Designing a Minibinder for RWD Domain-Containing Protein 4

A phenylalanine on a loop, flanked by helices bearing a tyrosine and several glutamates, marks this site on RWD domain-containing protein 4 from Cimicomorpha. The target sequence may be just one domain of the protein.

Target: MDEQEEEREVVMAIYDGDPAFHQLTPVTYQYKYGEDGDPKSFLIELSWTENYPNEAPSFNMDTFYNKHVSDSVKKKISGYLKQEAENLKGFAMTYSLFEGVKEKLDDFLADAEATETVAVTDVAEEKDEERWFRLISEEANL

Starting binder, 80 residues: MSESQRRYKRMNLILFLALREVEKSGVPKEDRKEFRRGFRAVQDLLVEKYNKGEPVDEEVLEAVERLLERHEELLEAAAQ

Modelled complex:
Amino acid sequence: MDEQEEEREVVMAIYDGDPAFHQLTPVTYQYKYGEDGDPKSFLIELSWTENYPNEAPSFNMDTFYNKHVSDSVKKKISGYLKQEAENLKGFAMTYSLFEGVKEKLDDFLADAEATETVAVTDVAEEKDEERWFRLISEEANL
Amino acid sequence: MSESQRRYKRMNLILFLALREVEKSGVPKEDRKEFRRGFRAVQDLLVEKYNKGEPVDEEVLEAVERLLERHEELLEAAAQ
Repeated sequence: MDEQEEEREVVMAIYDGDPAFHQLTPVTYQYKYGEDGDPKSFLIELSWTENYPNEAPSFNMDTFYNKHVSDSVKKKISGYLKQEAENLKGFAMTYSLFEGVKEKLDDFLADAEATETVAVTDVAEEKDEERWFRLISEEANL
Repeated sequence: MSESQRRYKRMNLILFLALREVEKSGVPKEDRKEFRRGFRAVQDLLVEKYNKGEPVDEEVLEAVERLLERHEELLEAAAQ
């Protein structure tokens, strides 16, 4: 029990001011990869279980933000997270899991190109991050 | 939980606290990035030995000490 409270304090301090990081509850955390407005951006949601860190957290990649992420990429990232969590069992691991995905981001994204990669070329000419946020949000992904 | 297991978990917490200090103390971005790499390497060593059930040995103590010395150097440089 005290292990979760200690990790919470450290994780909140490490990511203080990082706009990619968000705490949803005392045991549920999100990290966003890629720049806001980037169609290759994705989000990982991680939730501690009662026995965490002596058991792996649960992972969710099926949020609305991830509608453009292929099932292949989701499986690859989830597989990595599950394996790494098993390797880190017993230890505070939230920072290590989020940073491990960041370190392997290029590998995951090599397979992450959705069928709509053409639209990214047009965005590179304008570089309007606010425009991209609006487009992604307004597509009303199911 | 064995005494060895408790020592590894304490070391991991100490390393996270050092990382927090580096991240919050105005250390330049490139130095923070270097420190995170060192942190991950030491954490991997702790995990490996913990999972093997090995007692805390000189290799672990030296790795932790070196990383903590580095964090002190970075904090001192940022305070100038």

All structures and outcomes here come from computation, and none from laboratory measurement. Each mutant is compared with the working design, the best binder up to that point. Edits always refer to the binder.

1. What does Y8M do in the first helix? Prediction: affinity is essentially unchanged. Binder Tyr8 rests against the target's Phe91, whereas methionine only grazes it. Other contacts rearrange, with both gains and losses, so this aromatic pairing appears dispensable on its own. The edit is not kept.

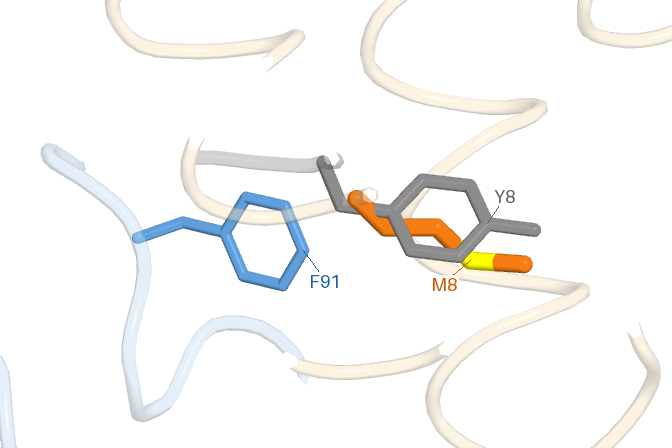
Y8M beside target Phe91, with the old side chain gray, the new one orange and target residues blue. Dashes in these pictures mark polar contacts in a single prediction; the text counts only contacts that most of the models share.

2. How does Y8W/R36E/Y50E fare? Prediction: a much weaker binder, with no reliable pose, and it is discarded. Binder Tyr8 and Tyr50 both lie against target Phe91, while Arg36 brushes target Tyr95. Disturbing both partners of Phe91 and adding negative charge near an acidic surface could each hurt, but no single edit can be blamed.

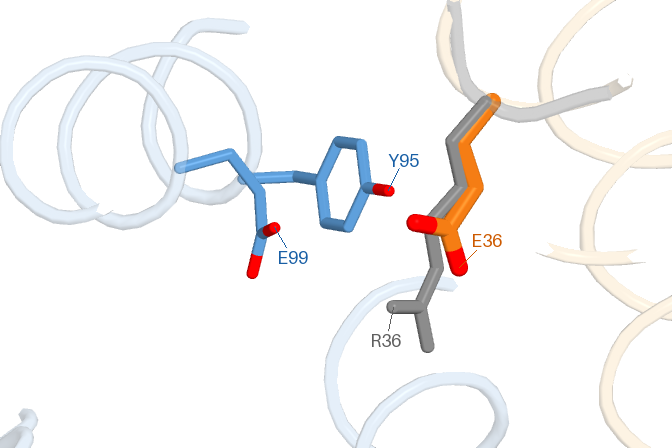
R36E near target Tyr95 and Glu99, with the mutant overlaid on the earlier design's pose.

3. What follows from L46Y in the second helix? Prediction: no appreciable change in affinity. Tyrosine lies against the target's Phe91, which leucine scarcely reaches, but binder Arg40 loses its salt bridge to target Glu103. Extra aromatic contact brings no net benefit, and Leu46 stays.

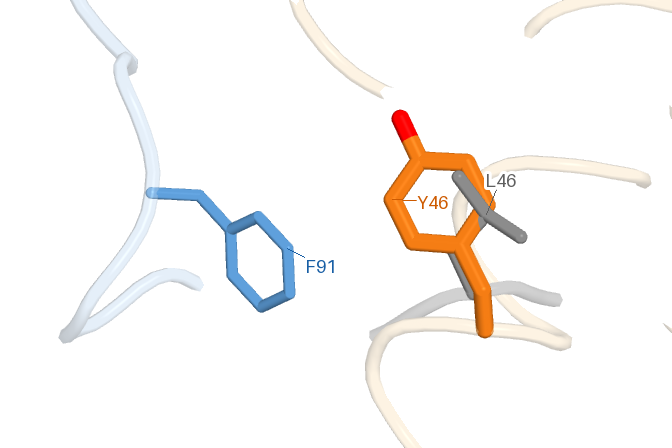
L46Y next to target Phe91.

4. Does N12I, in the first helix, alter binding? Prediction: affinity holds level. Isoleucine contacts target Phe91 as asparagine does, while binder Lys9 loses its hydrogen bond to target Asn54 and the Arg40 salt bridge disappears. A more hydrophobic neighbor for Phe91 offers no evident advantage and is not adopted.

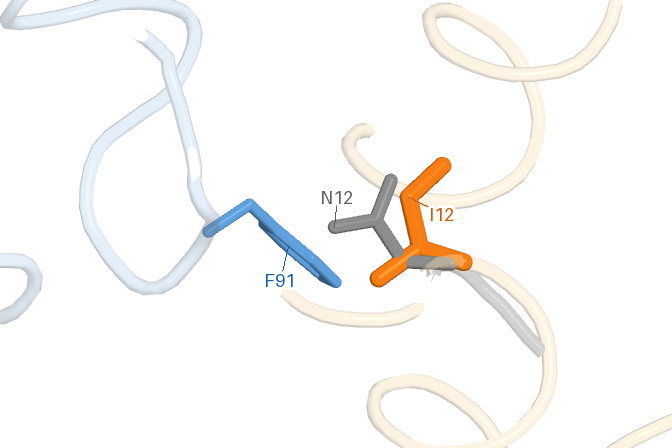
N12I and target Phe91, with the old binder overlaid on the new pose.

5. What about Y50W, in the second helix? Prediction: an equally strong binder, more or less. Tryptophan takes over tyrosine's contact with target Phe91, and the larger ring finds no additional partner. The working design is unchanged.

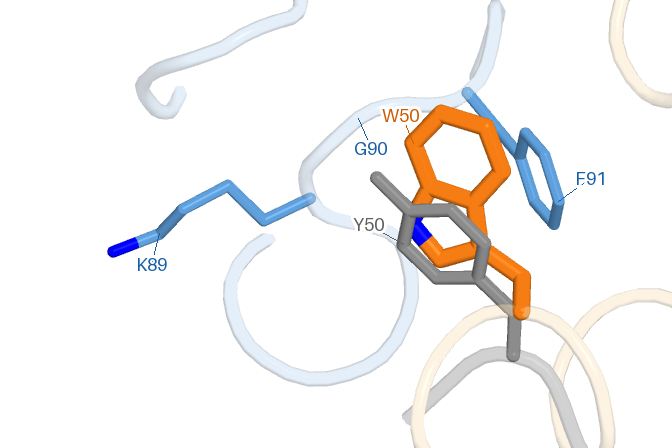
Y50W beside target Lys89, Gly90 and Phe91.

6. How does K9E/R36T/L46I compare? Prediction: affinity decreases sharply, no dependable pose emerges, and the mutant is dropped. Binder Lys9 forms a salt bridge with target Glu3 and hydrogen bonds to Asn54 and the Gly90 backbone. Arg36 and Leu46 make only glancing contacts. Charge reversal opposite Glu3 is therefore a plausible cause, although it is not tested alone.

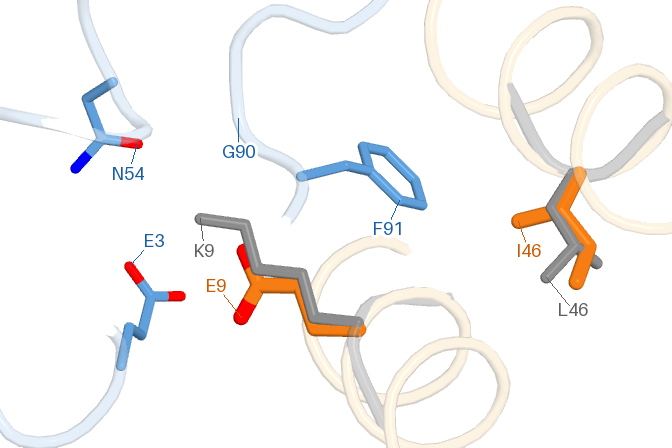
K9E and L46I with target Glu3, Asn54, Gly90 and Phe91, the mutant overlaid on the earlier design's pose.

7. What happens when Y50F removes a hydroxyl group? Prediction: affinity stays about the same. Phenylalanine retains contact with target Phe91 and also meets Gly90. Together with the tryptophan result, this suggests that any of the three aromatic rings serves here. Tyr50 remains.

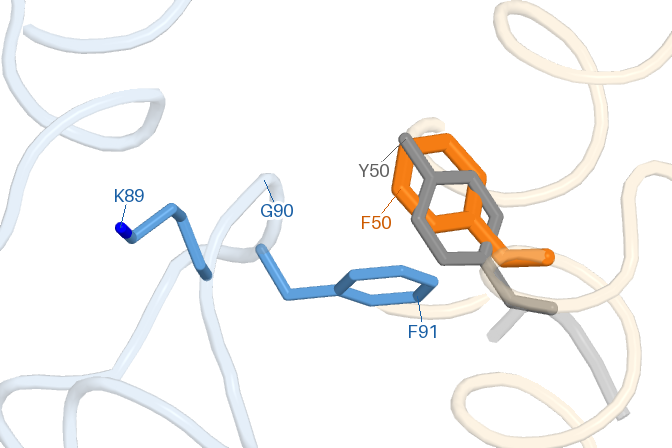
Y50F beside target Lys89, Gly90 and Phe91.

8. What is the effect of the charge introduced by N12D? Prediction: neither stronger nor weaker binding. Aspartate still touches target Phe91, but the binder shifts. Its Tyr8 leaves Phe91, while its Phe16 and Glu23 reach target Glu7 and Ile14, respectively. These changes may offset one another, and the edit is set aside.

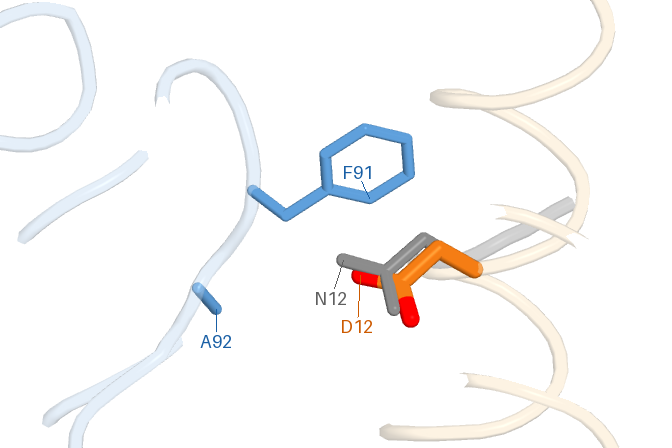
N12D near target Phe91 and Ala92, with the old binder overlaid on the new pose.

9. Does L19M, in the first helix, make a difference? Prediction: little or none to affinity. Both hydrophobic side chains lean on target Tyr95, so the swap seems conservative. Binder Glu23 gains a hydrogen bond to that tyrosine without a net benefit, and the edit is not retained.

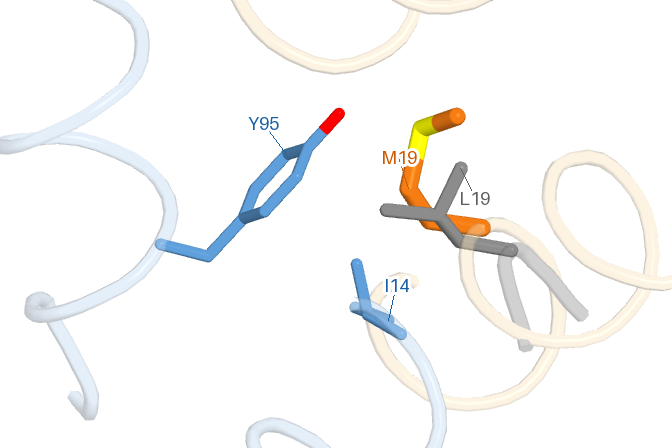
L19M with target Ile14 and Tyr95.

10. What comes of F39W in the second helix? Prediction: affinity increases greatly, and this mutant becomes the working design. Tryptophan lies against target Tyr95, as phenylalanine does. Binder Phe16 gains contacts with target Val11 and Ile14, though the Arg40 salt bridge is lost. The broader ring may seat the helices better, but the contacts alone do not explain so large a gain.

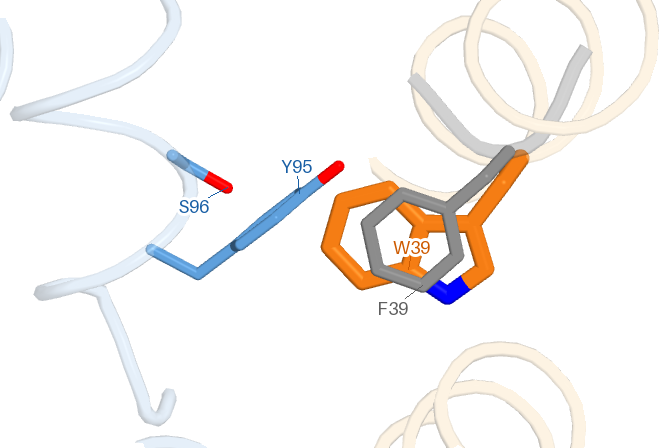
F39W beside target Tyr95 and Ser96.

11. How does F16Q, in the first helix, turn out? Prediction: a stronger binder, which is carried forward. Phenylalanine spreads across the target's Glu7, Val10, Val11, Ile14, Ala92 and Tyr95. Glutamine keeps only the Tyr95 packing but hydrogen bonds to the Ala92 backbone, as binder Asn12 now does too. Binder Arg10 also gains a salt bridge with target Glu6. Satisfying backbone polar groups apparently outweighs the lost hydrophobic contact.

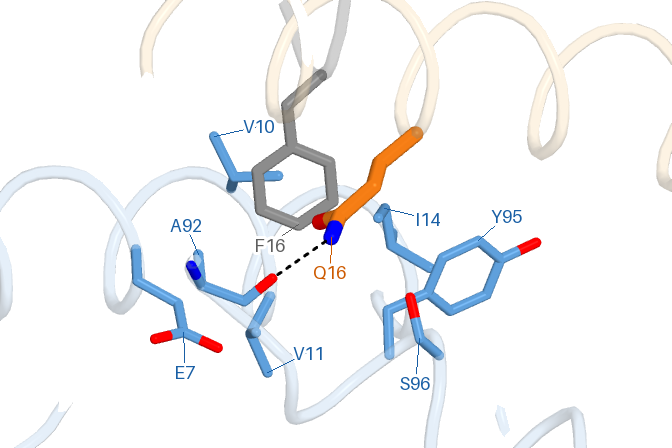
F16Q among target Glu7, Val10, Val11, Ile14, Ala92, Tyr95 and Ser96.

12. What does N12M do in this setting? Prediction: affinity is about level. Methionine keeps the contact with target Phe91 but gives up asparagine's hydrogen bond to the Ala92 backbone. That bond seems not to be essential, in keeping with this position's earlier tolerance. Asn12 stays.

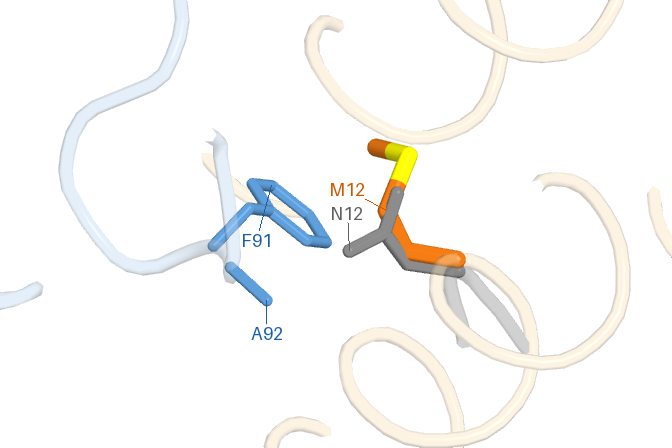
N12M near target Phe91 and Ala92.

13. What results from L13V in the first helix? Prediction: the edit is expected to reduce affinity severely, and it is rejected. Binder Leu13 nestles against target Val10 and Ala92, whereas the shorter valine just brushes Glu6. Binder Leu17 also loses target Val10, and the Arg10 salt bridge breaks. Valine probably cannot fill this hydrophobic spot.

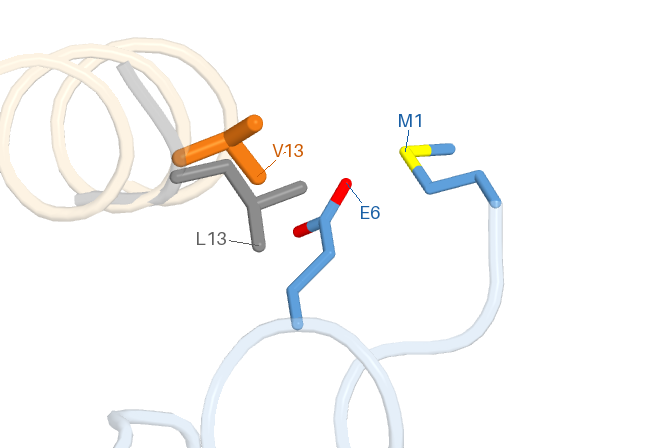
L13V near target Met1 and Glu6, with the old binder overlaid on the new pose.

14. How does K9R, which preserves the charge, perform? Prediction: affinity decreases, so Lys9 stays. Arginine keeps lysine's salt bridge to target Glu3 and hydrogen bond to the Gly90 backbone, and adds a hydrogen bond to Asn54. These contacts do not account for the decline; perhaps the bulkier tip fits less comfortably.

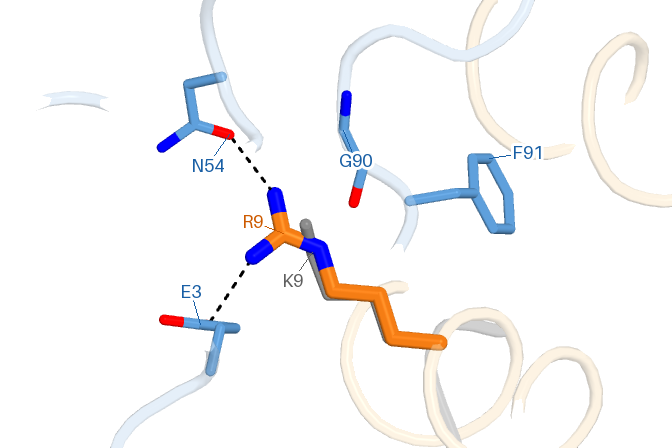
K9R with target Glu3, Asn54, Gly90 and Phe91.

15. What does the larger side chain of L13W bring? Prediction: a far weaker binder, which is not kept. Tryptophan lies against target Glu6 instead of Val10 and Ala92, and the salt bridges from binder Arg10 and Arg36 are lost. Since both smaller and larger replacements fare badly, the spot appears to need leucine's size and shape.

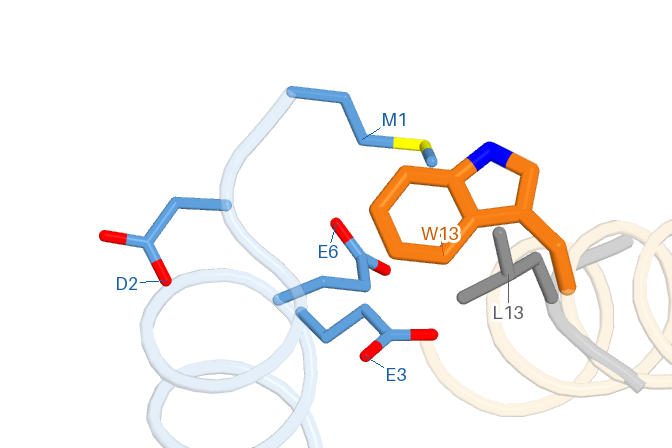
L13W near target Met1, Asp2, Glu3 and Glu6, with the old binder overlaid on the new pose.

16. How does L17A/L19H/R40H, spanning two helices, fare? Prediction: the combination is expected to enhance affinity, and it becomes the working design. Binder Ala17 gives up most of leucine's contact with target Val10 and Ile14. His19 keeps the contact with target Tyr95, adds a hydrogen bond to it and reaches Glu99. His40 replaces arginine's salt bridge to target Glu103 with a hydrogen bond and also touches Glu129. The pose shifts, and binder Arg20 pairs with target Asp18. Histidine's ability to both pack and hydrogen bond may help, but the three contributions cannot be separated.

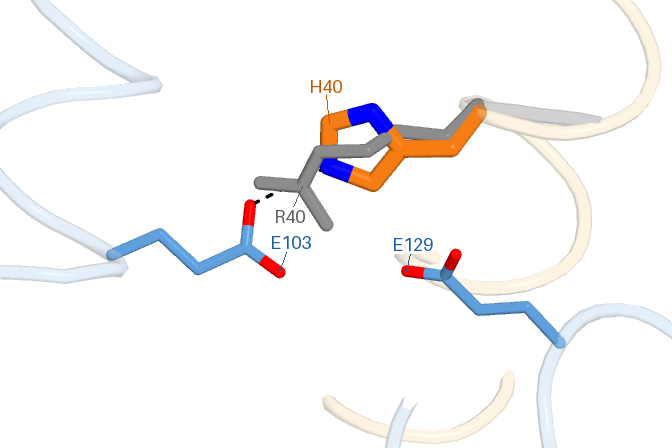
R40H with target Glu103 and Glu129, the old binder overlaid on the new pose.

17. What does E34V change in the second helix? Prediction: almost nothing in affinity. Binder Glu34 rests on target Trp132 and hydrogen bonds to it through its own backbone, while valine makes no lasting contact. This interaction seems to contribute little, and the edit is not adopted.

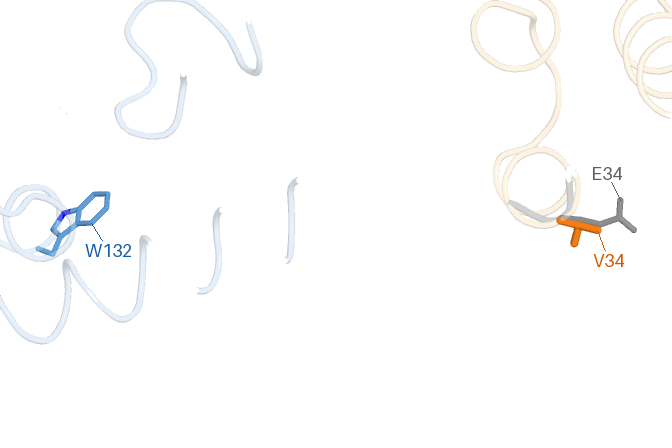
E34V beside target Trp132.

18. Does Q43M, further along that helix, matter? Prediction: a binder of similar strength. Glutamine contacts target Leu88 and hydrogen bonds to Ser96, whereas methionine only skims Leu88. As the pose shifts, binder Gln16 picks up a hydrogen bond to Ser96, possibly compensating. Gln43 is retained.

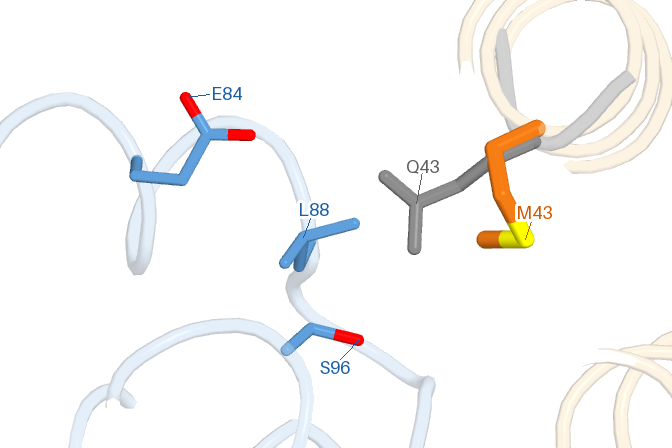
Q43M near target Glu84, Leu88 and Ser96.

19. What is the effect of N12M/R20K/Q43A? Prediction: affinity remains about the same, and the working design stands. Binder Met12 again lacks the bond to target Ala92. Lys20 loses arginine's Tyr15 contact and Ile14 hydrogen bond on the target, but keeps the Asp18 salt bridge and avoids the like charge of target Lys102. Ala43 has no stable contact, and in the shifted pose binder Gln16 again bonds to target Ser96. Losses and gains may cancel.

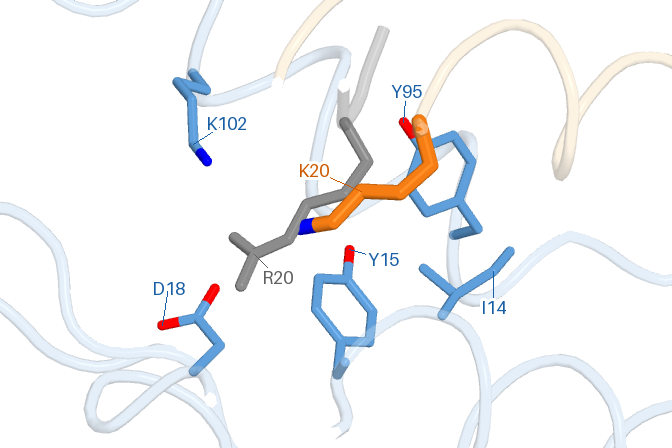
R20K among target Ile14, Tyr15, Asp18, Tyr95 and Lys102.

The best design overall is mutant 16, carrying F16Q/L17A/L19H/F39W/R40H. It is predicted to be a much stronger binder than the start, with a confidently modelled interface.

Final binder: MSESQRRYKRMNLILQAAHREVEKSGVPKEDRKEFRRGWHAVQDLLVEKYNKGEPVDEEVLEAVERLLERHEELLEAAAQ

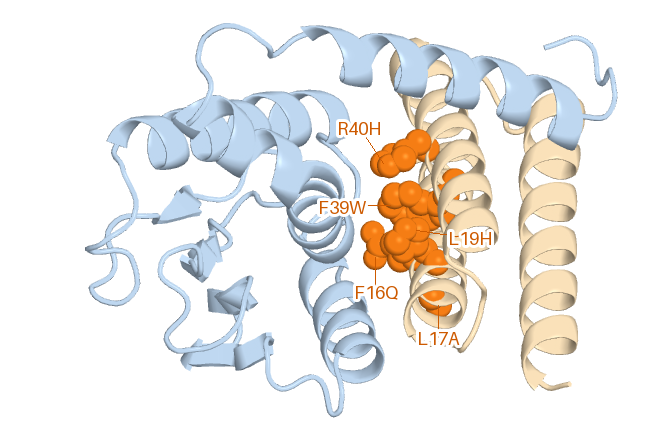
The final complex, with the target pale blue, the binder pale orange and side chains that differ from the start as orange spheres.

What does this target want? The predictions favor a binder that surrounds target Tyr95, with tryptophan at binder position 39 and glutamine at 16, which also hydrogen bonds to the target's Ala92 backbone. They favor leucine at 13, against target Val10, and lysine at 9, facing target Glu3. Alanine at 17 and histidines at 19 and 40 are favored as a set, with a positive residue at 20 pairing with target Asp18.

Around target Phe91, any of the three aromatic rings suits binder position 50, and the single edits tried at 8, 12 and 46 leave predicted affinity level, as do those at 34 and 43 elsewhere. The predictions argue against valine or tryptophan at 13 and arginine at 9. They also caution against adding negative charge toward this acidic site at 9, 36 or 50, though that evidence comes only from combined edits.